Client: The target is a DUF1636 domain-containing protein from Alphaproteobacteria: MTTQLTICLTCQKNTGTELYNIMTELGTPDGVKIEGFDCLWSCSSACSVQIKSPGKCGYHLGGFTATEDHAAALIDFAGEYHLSATGEVSFDLWPEAIKGHFMARIPPLK

The starting nanobody is: DVQLVESGGGLVQPGGSLRLSCAASESISSTFIRAWYRQGPGEQRELVAVIYPNDNTKYADSVKGRFTISRDNAKNMVYLLMSNLRPEDTAVYYCNRPSRSPWGQGTQVTVSS

Here is the predicted structure of the unmutated complex.
Amino acid sequence: MTTQLTICLTCQKNTGTELYNIMTELGTPDGVKIEGFDCLWSCSSACSVQIKSPGKCGYHLGGFTATEDHAAALIDFAGEYHLSATGEVSFDLWPEAIKGHFMARIPPLK
Amino acid sequence: DVQLVESGGGLVQPGGSLRLSCAASESISSTFIRAWYRQGPGEQRELVAVIYPNDNTKYADSVKGRFTISRDNAKNMVYLLMSNLRPEDTAVYYCNRPSRSPWGQGTQVTVSS
């Protein structure tokens, strides 16, 4: 089963595309796939990211910049998500750079 | 809760070598990002080396060509091999995952001329 880490590519003057490129260069754990997706702009939530997997609750996160610090934190968080049977990641396992970036839970697909 | 424990520090002469070890208190995936940091006297903590899930590595300019980060998946260990050590490498060395608190106690490396 694959965890999908989706980055909004057009956020904040292509910052999402830059973040995507950094994450791709760094690499991901086995079972985590990075994917880009165009989204309709919301002027307040640059750069947004979704983490989801079939049968699990997902995460919608926002406010990231194209830095190695944010990219590394997102990849690390996605790895924890992948290992979670329910998709829930205990807060004490959250990288500091992820804290405060939570926007919503995504209900699982049936 | 997973704790990361650093070891392998010590006193060494300039030009010498040490290998630092980072052990997890319980099993965690060794394919996660792991990093070594250091903090010298009166200095801020700085990133020294990082190893990513695809085995890509990055190093601070001050240590390139001298330090090597590696991992042993079977032992759930991450290492920092330090060679050609210099007095400016004197610091407490810490192992952590990116963007995480709290820090371990670290391991002291002293390079005495």

Consultant: Every structure and binding outcome here is predicted by computation rather than measured.

Client: Numbering each chain sequentially, round one is N56→T in the binder's CDR2, where N56 grazes target E25 and L26. Does predicted binding drop?

Consultant: No, it holds about steady. T56 only brushes target E25, and small gains and losses elsewhere seem to cancel. The starting design remains the current lead.

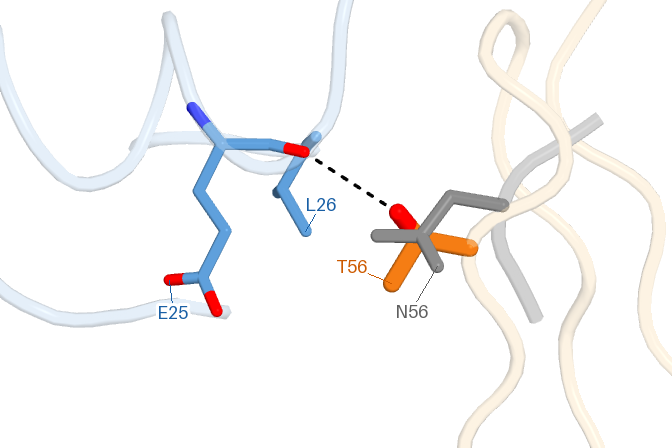
N56→T beside target E25 and L26, with the old side chain gray, the new one orange and target residues blue. In every panel, a dashed line is a polar contact in that particular model; the description keeps to bonds found in a majority of the models.

Client: Next is F32→L + N54→F + S99→D. F32, in CDR1, rests against target P29, G79, E80 and L83. N54 hydrogen-bonds to the target's L26 backbone, and S99, in CDR3, to its E96 and A97 backbone. Harmful or helpful?

Consultant: Harmful, the prediction suggests, with no reliable docking. D99 may be repelled by this acidic surface, but any of the swaps could be responsible.

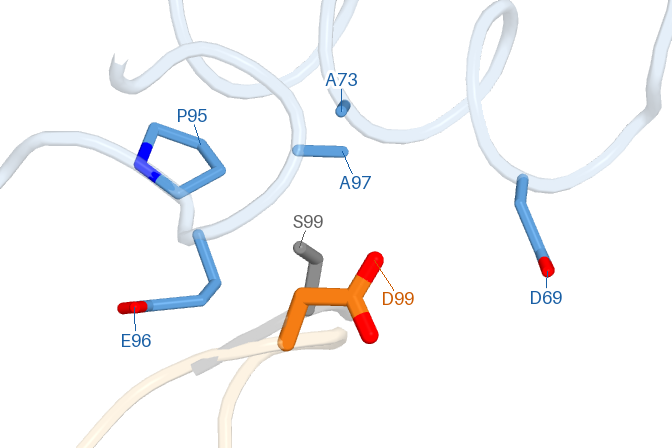
S99→D with target P95, E96 and A97.

Client: What is the net effect of Y52→K + N56→V + S99→G + R100→Q? Y52 leans on target L26, N56 grazes it, S99 holds target backbone, and R100 forms a salt bridge with target D76.

Consultant: A net loss in predicted binding, and the pose is uncertain. Giving up both an aromatic contact and a charge pair is a plausible cause.

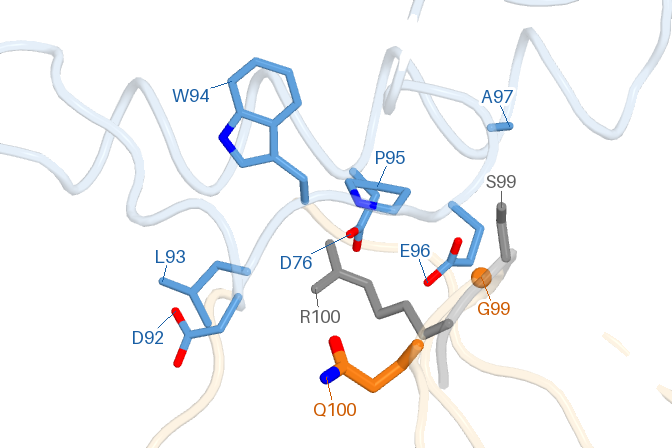
S99→G + R100→Q laid onto the earlier pose, near target D76, L93 and E96.

Client: Judge F32→Y + P98→T + R100→W. F32 covers target G79 and its neighbors, P98 touches target A72, and R100 pairs with target D76. Does predicted binding fall?

Consultant: Yes, it falls, leaving no trustworthy pose. Tryptophan cannot replace arginine's charge, though the other swaps may matter too.

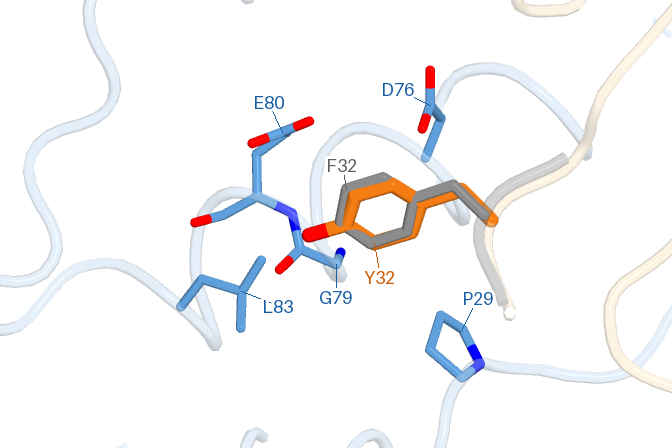
F32→Y with target P29, G79, E80 and L83.

Client: Does Y52→K + P53→E + N54→T + S101→T help or harm? The three CDR2 residues line the target's L26 to P29 stretch, while S101 skims target E96.

Consultant: It apparently harms: the model cannot place the binder with confidence. Two charges arriving where rings met largely nonpolar surface may be why.

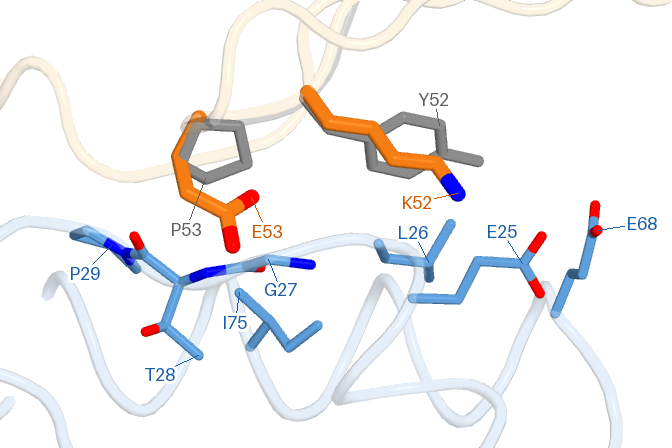
P53→E + Y52→K laid onto the earlier pose, near target L26, T28 and P29.

Client: Where does F32→I + I33→S + P53→S leave us? F32 contacts target P29 and L83, I33 target A72 and I75, and P53 the target's G27 to P29 loop.

Consultant: With weaker predicted binding and no settled pose. All three swaps trim nonpolar surface, which probably loosens the packing.

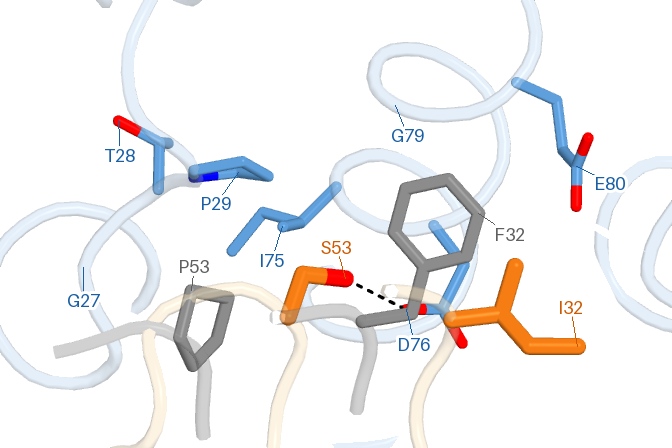
P53→S + F32→I with target T28, P29 and G79.

Client: Take Y52→K + P53→A + R97→L + S99→A. Y52 and P53 lie along target L26 to P29, R97 pairs with target D76 and E80, and S99 bonds to target backbone. Does predicted binding drop?

Consultant: Yes, sharply, and no convincing complex forms. Leucine cannot make R97's salt bridges, which may explain the severity, although that swap is never tested alone.

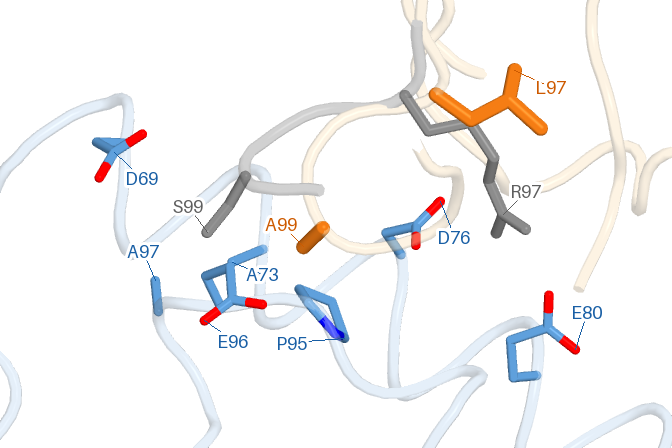
S99→A + R97→L laid onto the earlier pose, near target D76, E80 and E96.

Client: T31→I changes a CDR1 residue with no steady hold on the target. Harmful or helpful?

Consultant: Harmful, by prediction, and the docking becomes uncertain. The contacts don't explain why.

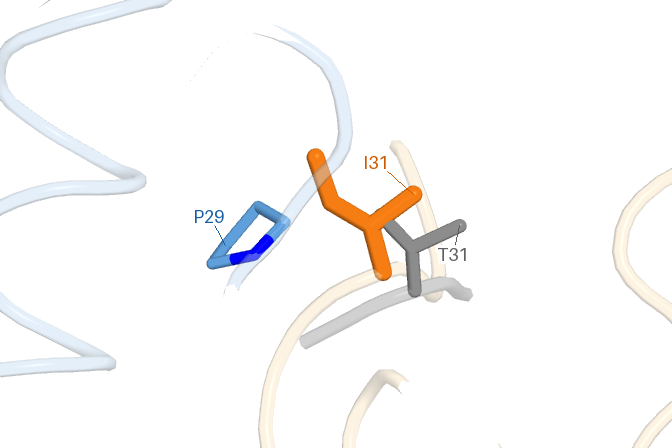
T31→I near target P29.

Client: What is the net effect of Y52→F + N54→G + S99→G + S101→G? Y52 and N54 meet target L26, S99 bonds to target E96, and S101 barely reaches it.

Consultant: A predicted loss, without a dependable pose. Three new glycines could make the loops too flexible in this design.

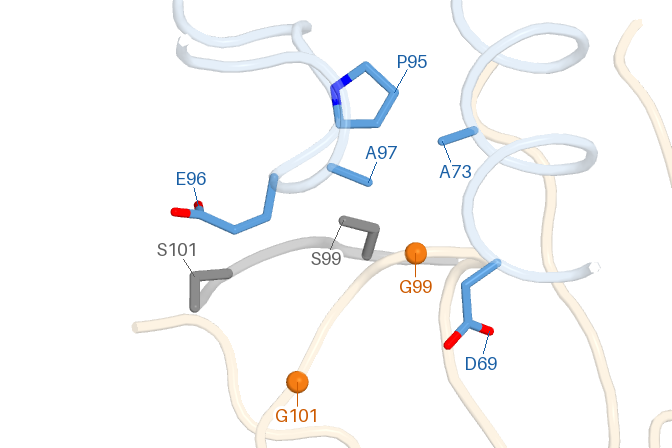
S99→G + S101→G with target P95, E96 and A97.

Client: Judge P53→M alone, where proline nestles against target G27, T28 and P29. Does modelled binding drop?

Consultant: Yes, it drops, with no clear placement. Proline's compact, rigid ring probably shapes CDR2 to fit that loop in a way flexible methionine cannot.

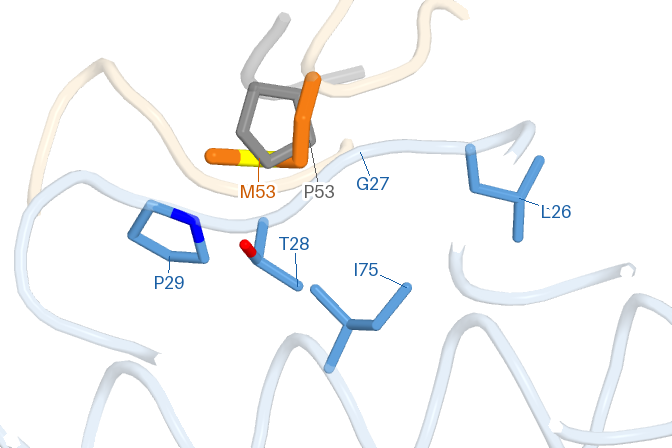
P53→M with target G27, T28 and P29.

Client: Is F32→L helpful or harmful by itself? The ring lies across target P29, G79, E80 and L83.

Consultant: Harmful, apparently, and the predicted pose is unreliable. Glycine leaves a flat spot on the target's helix, which a broad ring likely covers better than leucine does.

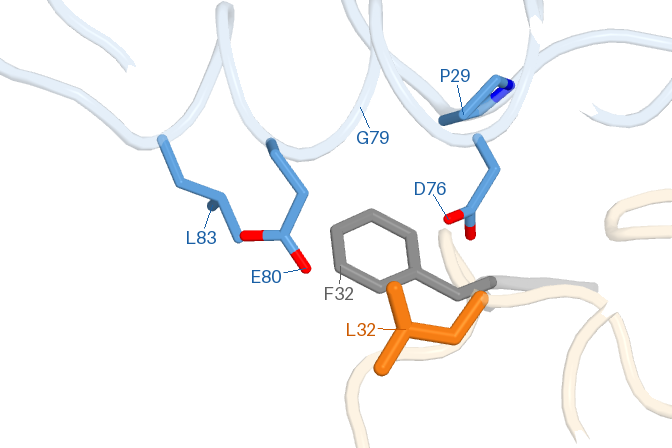
F32→L with target P29, G79, E80 and L83.

Client: What comes of S30→H + I33→R + N56→T? S30 has no steady contact, I33 sits on target A72 and I75, and N56 grazes target E25 and L26.

Consultant: A net gain in predicted binding, making this the current lead. The pose shifts: R33 forms a salt bridge with target D76, and T56 hydrogen-bonds to the target's E25 and L26 backbone. T31 now reaches target G79 and L83, while F32 leaves target P29 and H30 has no steady contact. Since N56→T alone was neutral, the new charge pair may be what brings T56 into position, but nothing isolates it.

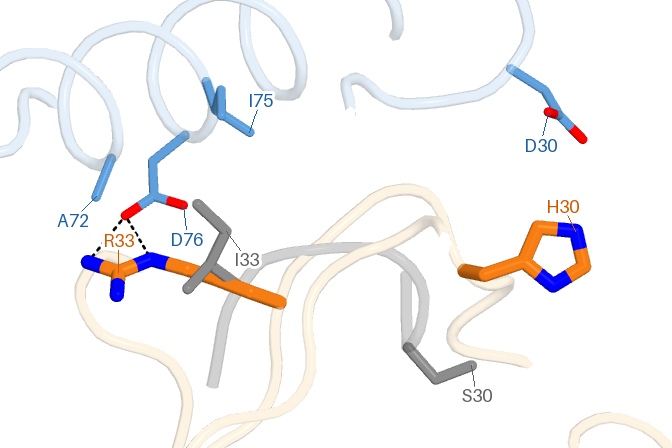
I33→R + S30→H with target D30, A72, I75 and D76.

Client: Now judge Y52→M. In the current lead, Y52 rests on target L26, A72 and I75. Does predicted binding drop?

Consultant: Yes, steeply, and no credible pose remains. That nonpolar patch spans two helices and seems to need a broad ring, with hydrophobicity alone insufficient.

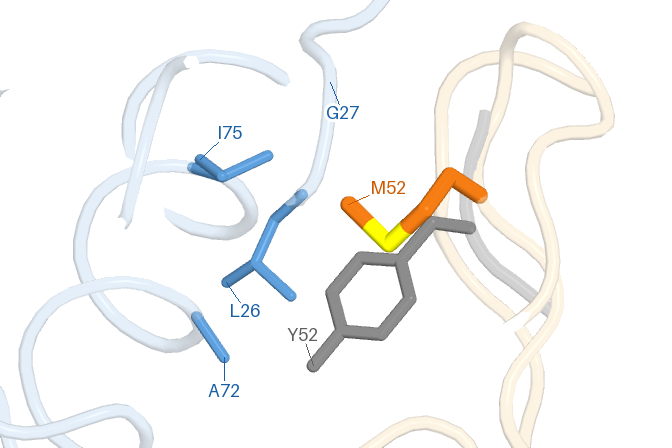
Y52→M with target L26, A72 and I75.

Client: Is H30→Y + T31→V + R33→H harmful or helpful? H30 lacks a steady partner, T31 touches target P29, G79 and L83, and R33 pairs with target D76.

Consultant: Very harmful, the model suggests, with the docking in doubt. Histidine is shorter and mostly uncharged, so it probably forfeits the salt bridge. Losing T31's hydroxyl could also contribute.

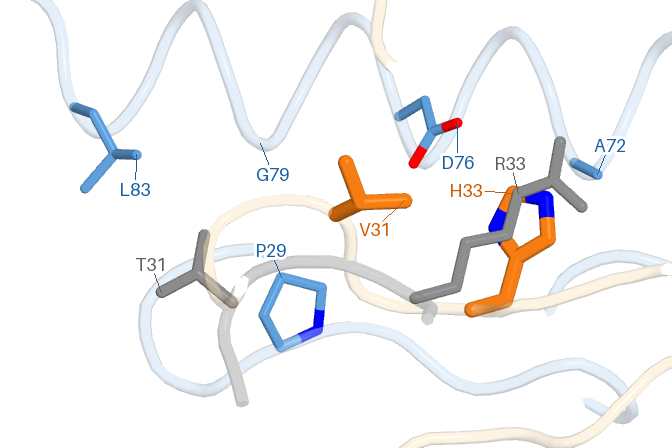
R33→H + T31→V with target D76, G79 and L83.

Client: What is the net effect of R33→P + Y52→F + S99→G? R33 pairs with target D76, Y52 covers target L26, A72 and I75, and S99 now hydrogen-bonds to target E80.

Consultant: A net predicted loss. F52 keeps the same partners, G99 bonds to the target's E96 backbone, and P33 touches target I75 and D76. Losing R33's charge is a likely cost, even though binder R97 and R100 take up salt bridges with D76.

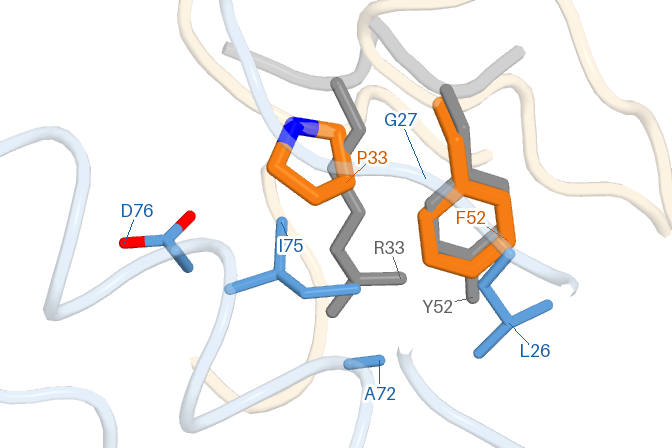
Y52→F + R33→P with target L26, A72, I75 and D76.

Client: Consider K58→R in CDR2, where lysine forms a salt bridge with target E68. Does predicted binding drop?

Consultant: No, it climbs, and the swap joins the current lead. R58 pairs with both target E25 and E68, presumably because its longer side chain and broad charged tip can span the two acids.

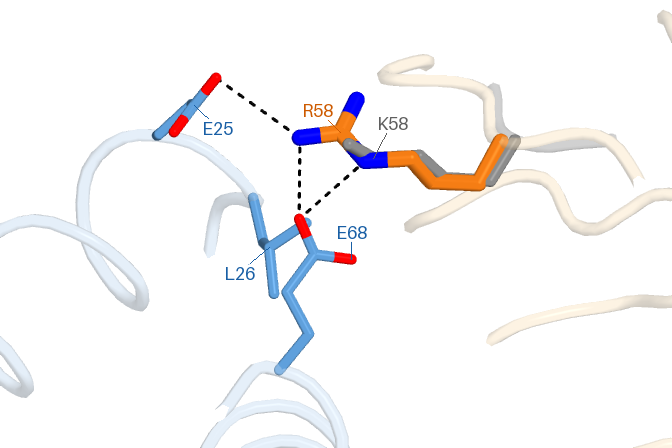
K58→R with target E25, L26 and E68.

Client: Does S29→L + R34→M + N54→G + S99→G hurt or help? Of these, only N54 now has steady contacts, bonding to the target's L26 backbone and touching its G27.

Consultant: It helps, by prediction, and all four carry forward. G54 just brushes target T28, and the other three make no steady contact. Elsewhere, R33 packs against target D76 and R100 gains a bond to the target's L93 backbone. The benefit may come through loop shape, but the contacts don't settle it.

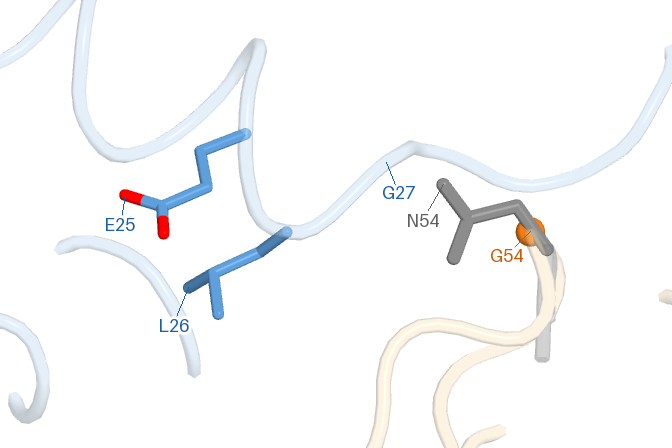
N54→G with target E25, L26 and G27.

Client: What is the net effect of R33→T + Y52→W + P53→Q + R58→Y? R33 pairs with target D76 and R58 with target E25 and E68. Y52 rests on target L26 and A72, and P53 on target T28 and P29.

Consultant: A net loss in predicted binding. The pose shifts, with W52 spreading over target L26 to P29, A72, I75 and D76. T33 hydrogen-bonds to target D76, Q53 meets target L83, and Y58 lies on target E25 and L26. Both arginines' salt bridges are gone, and T31 and F32 leave target G79, which the extra packing seemingly cannot offset.

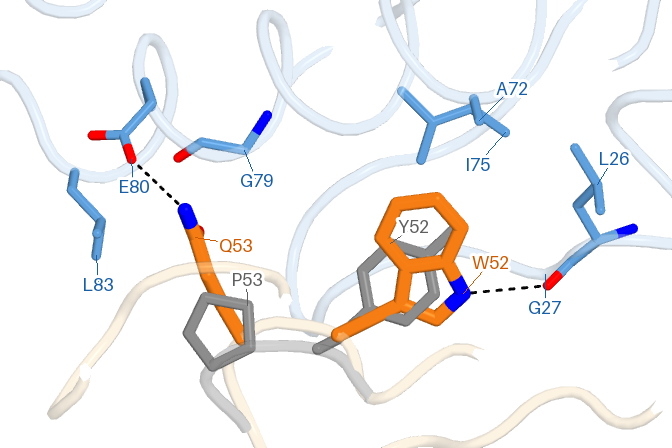
Y52→W + P53→Q, with the old binder laid onto the new pose, near target L26, A72, I75 and L83.

Client: Which design is best overall?

Consultant: The one from round seventeen, carrying S29→L + S30→H + I33→R + R34→M + N54→G + N56→T + K58→R + S99→G. It is predicted to bind far better than the start, with a confidently modelled interface: DVQLVESGGGLVQPGGSLRLSCAASESILHTFRMAWYRQGPGEQRELVAVIYPGDTTRYADSVKGRFTISRDNAKNMVYLLMSNLRPEDTAVYYCNRPGRSPWGQGTQVTVSS

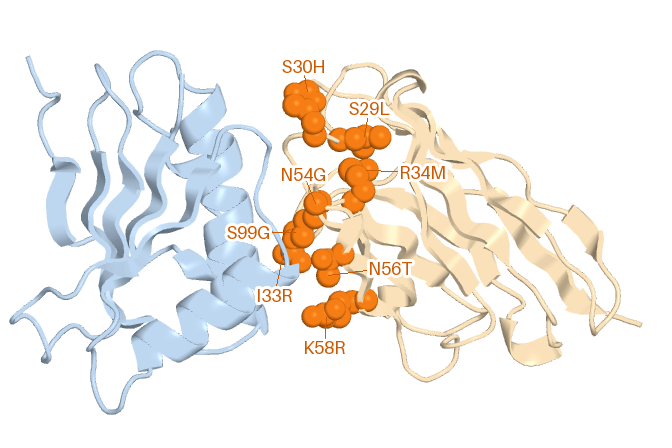
The final complex, with the target pale blue, the binder pale orange and side chains that differ from the start as orange spheres.

Client: So what does this target want from a binder?

Consultant: The predictions favor arginines facing its acidic helices: binder R33 at target D76, R58 between target E25 and E68, and R97 and R100 at target E80. They also favor aromatic rings on the nonpolar patches, with F32 over target G79 and L83, and Y52 over target L26 and A72. Compact residues complete the fit: P53 against target T28 and P29, T31 beside target L83, and T56 bonding to the target's E25 and L26 backbone.

The clearest things to avoid are leucine at binder position 32, methionine at 52 or 53, and, in the starting design, isoleucine at 31. Removing the interface arginines also looks costly, though that evidence comes only from combined swaps.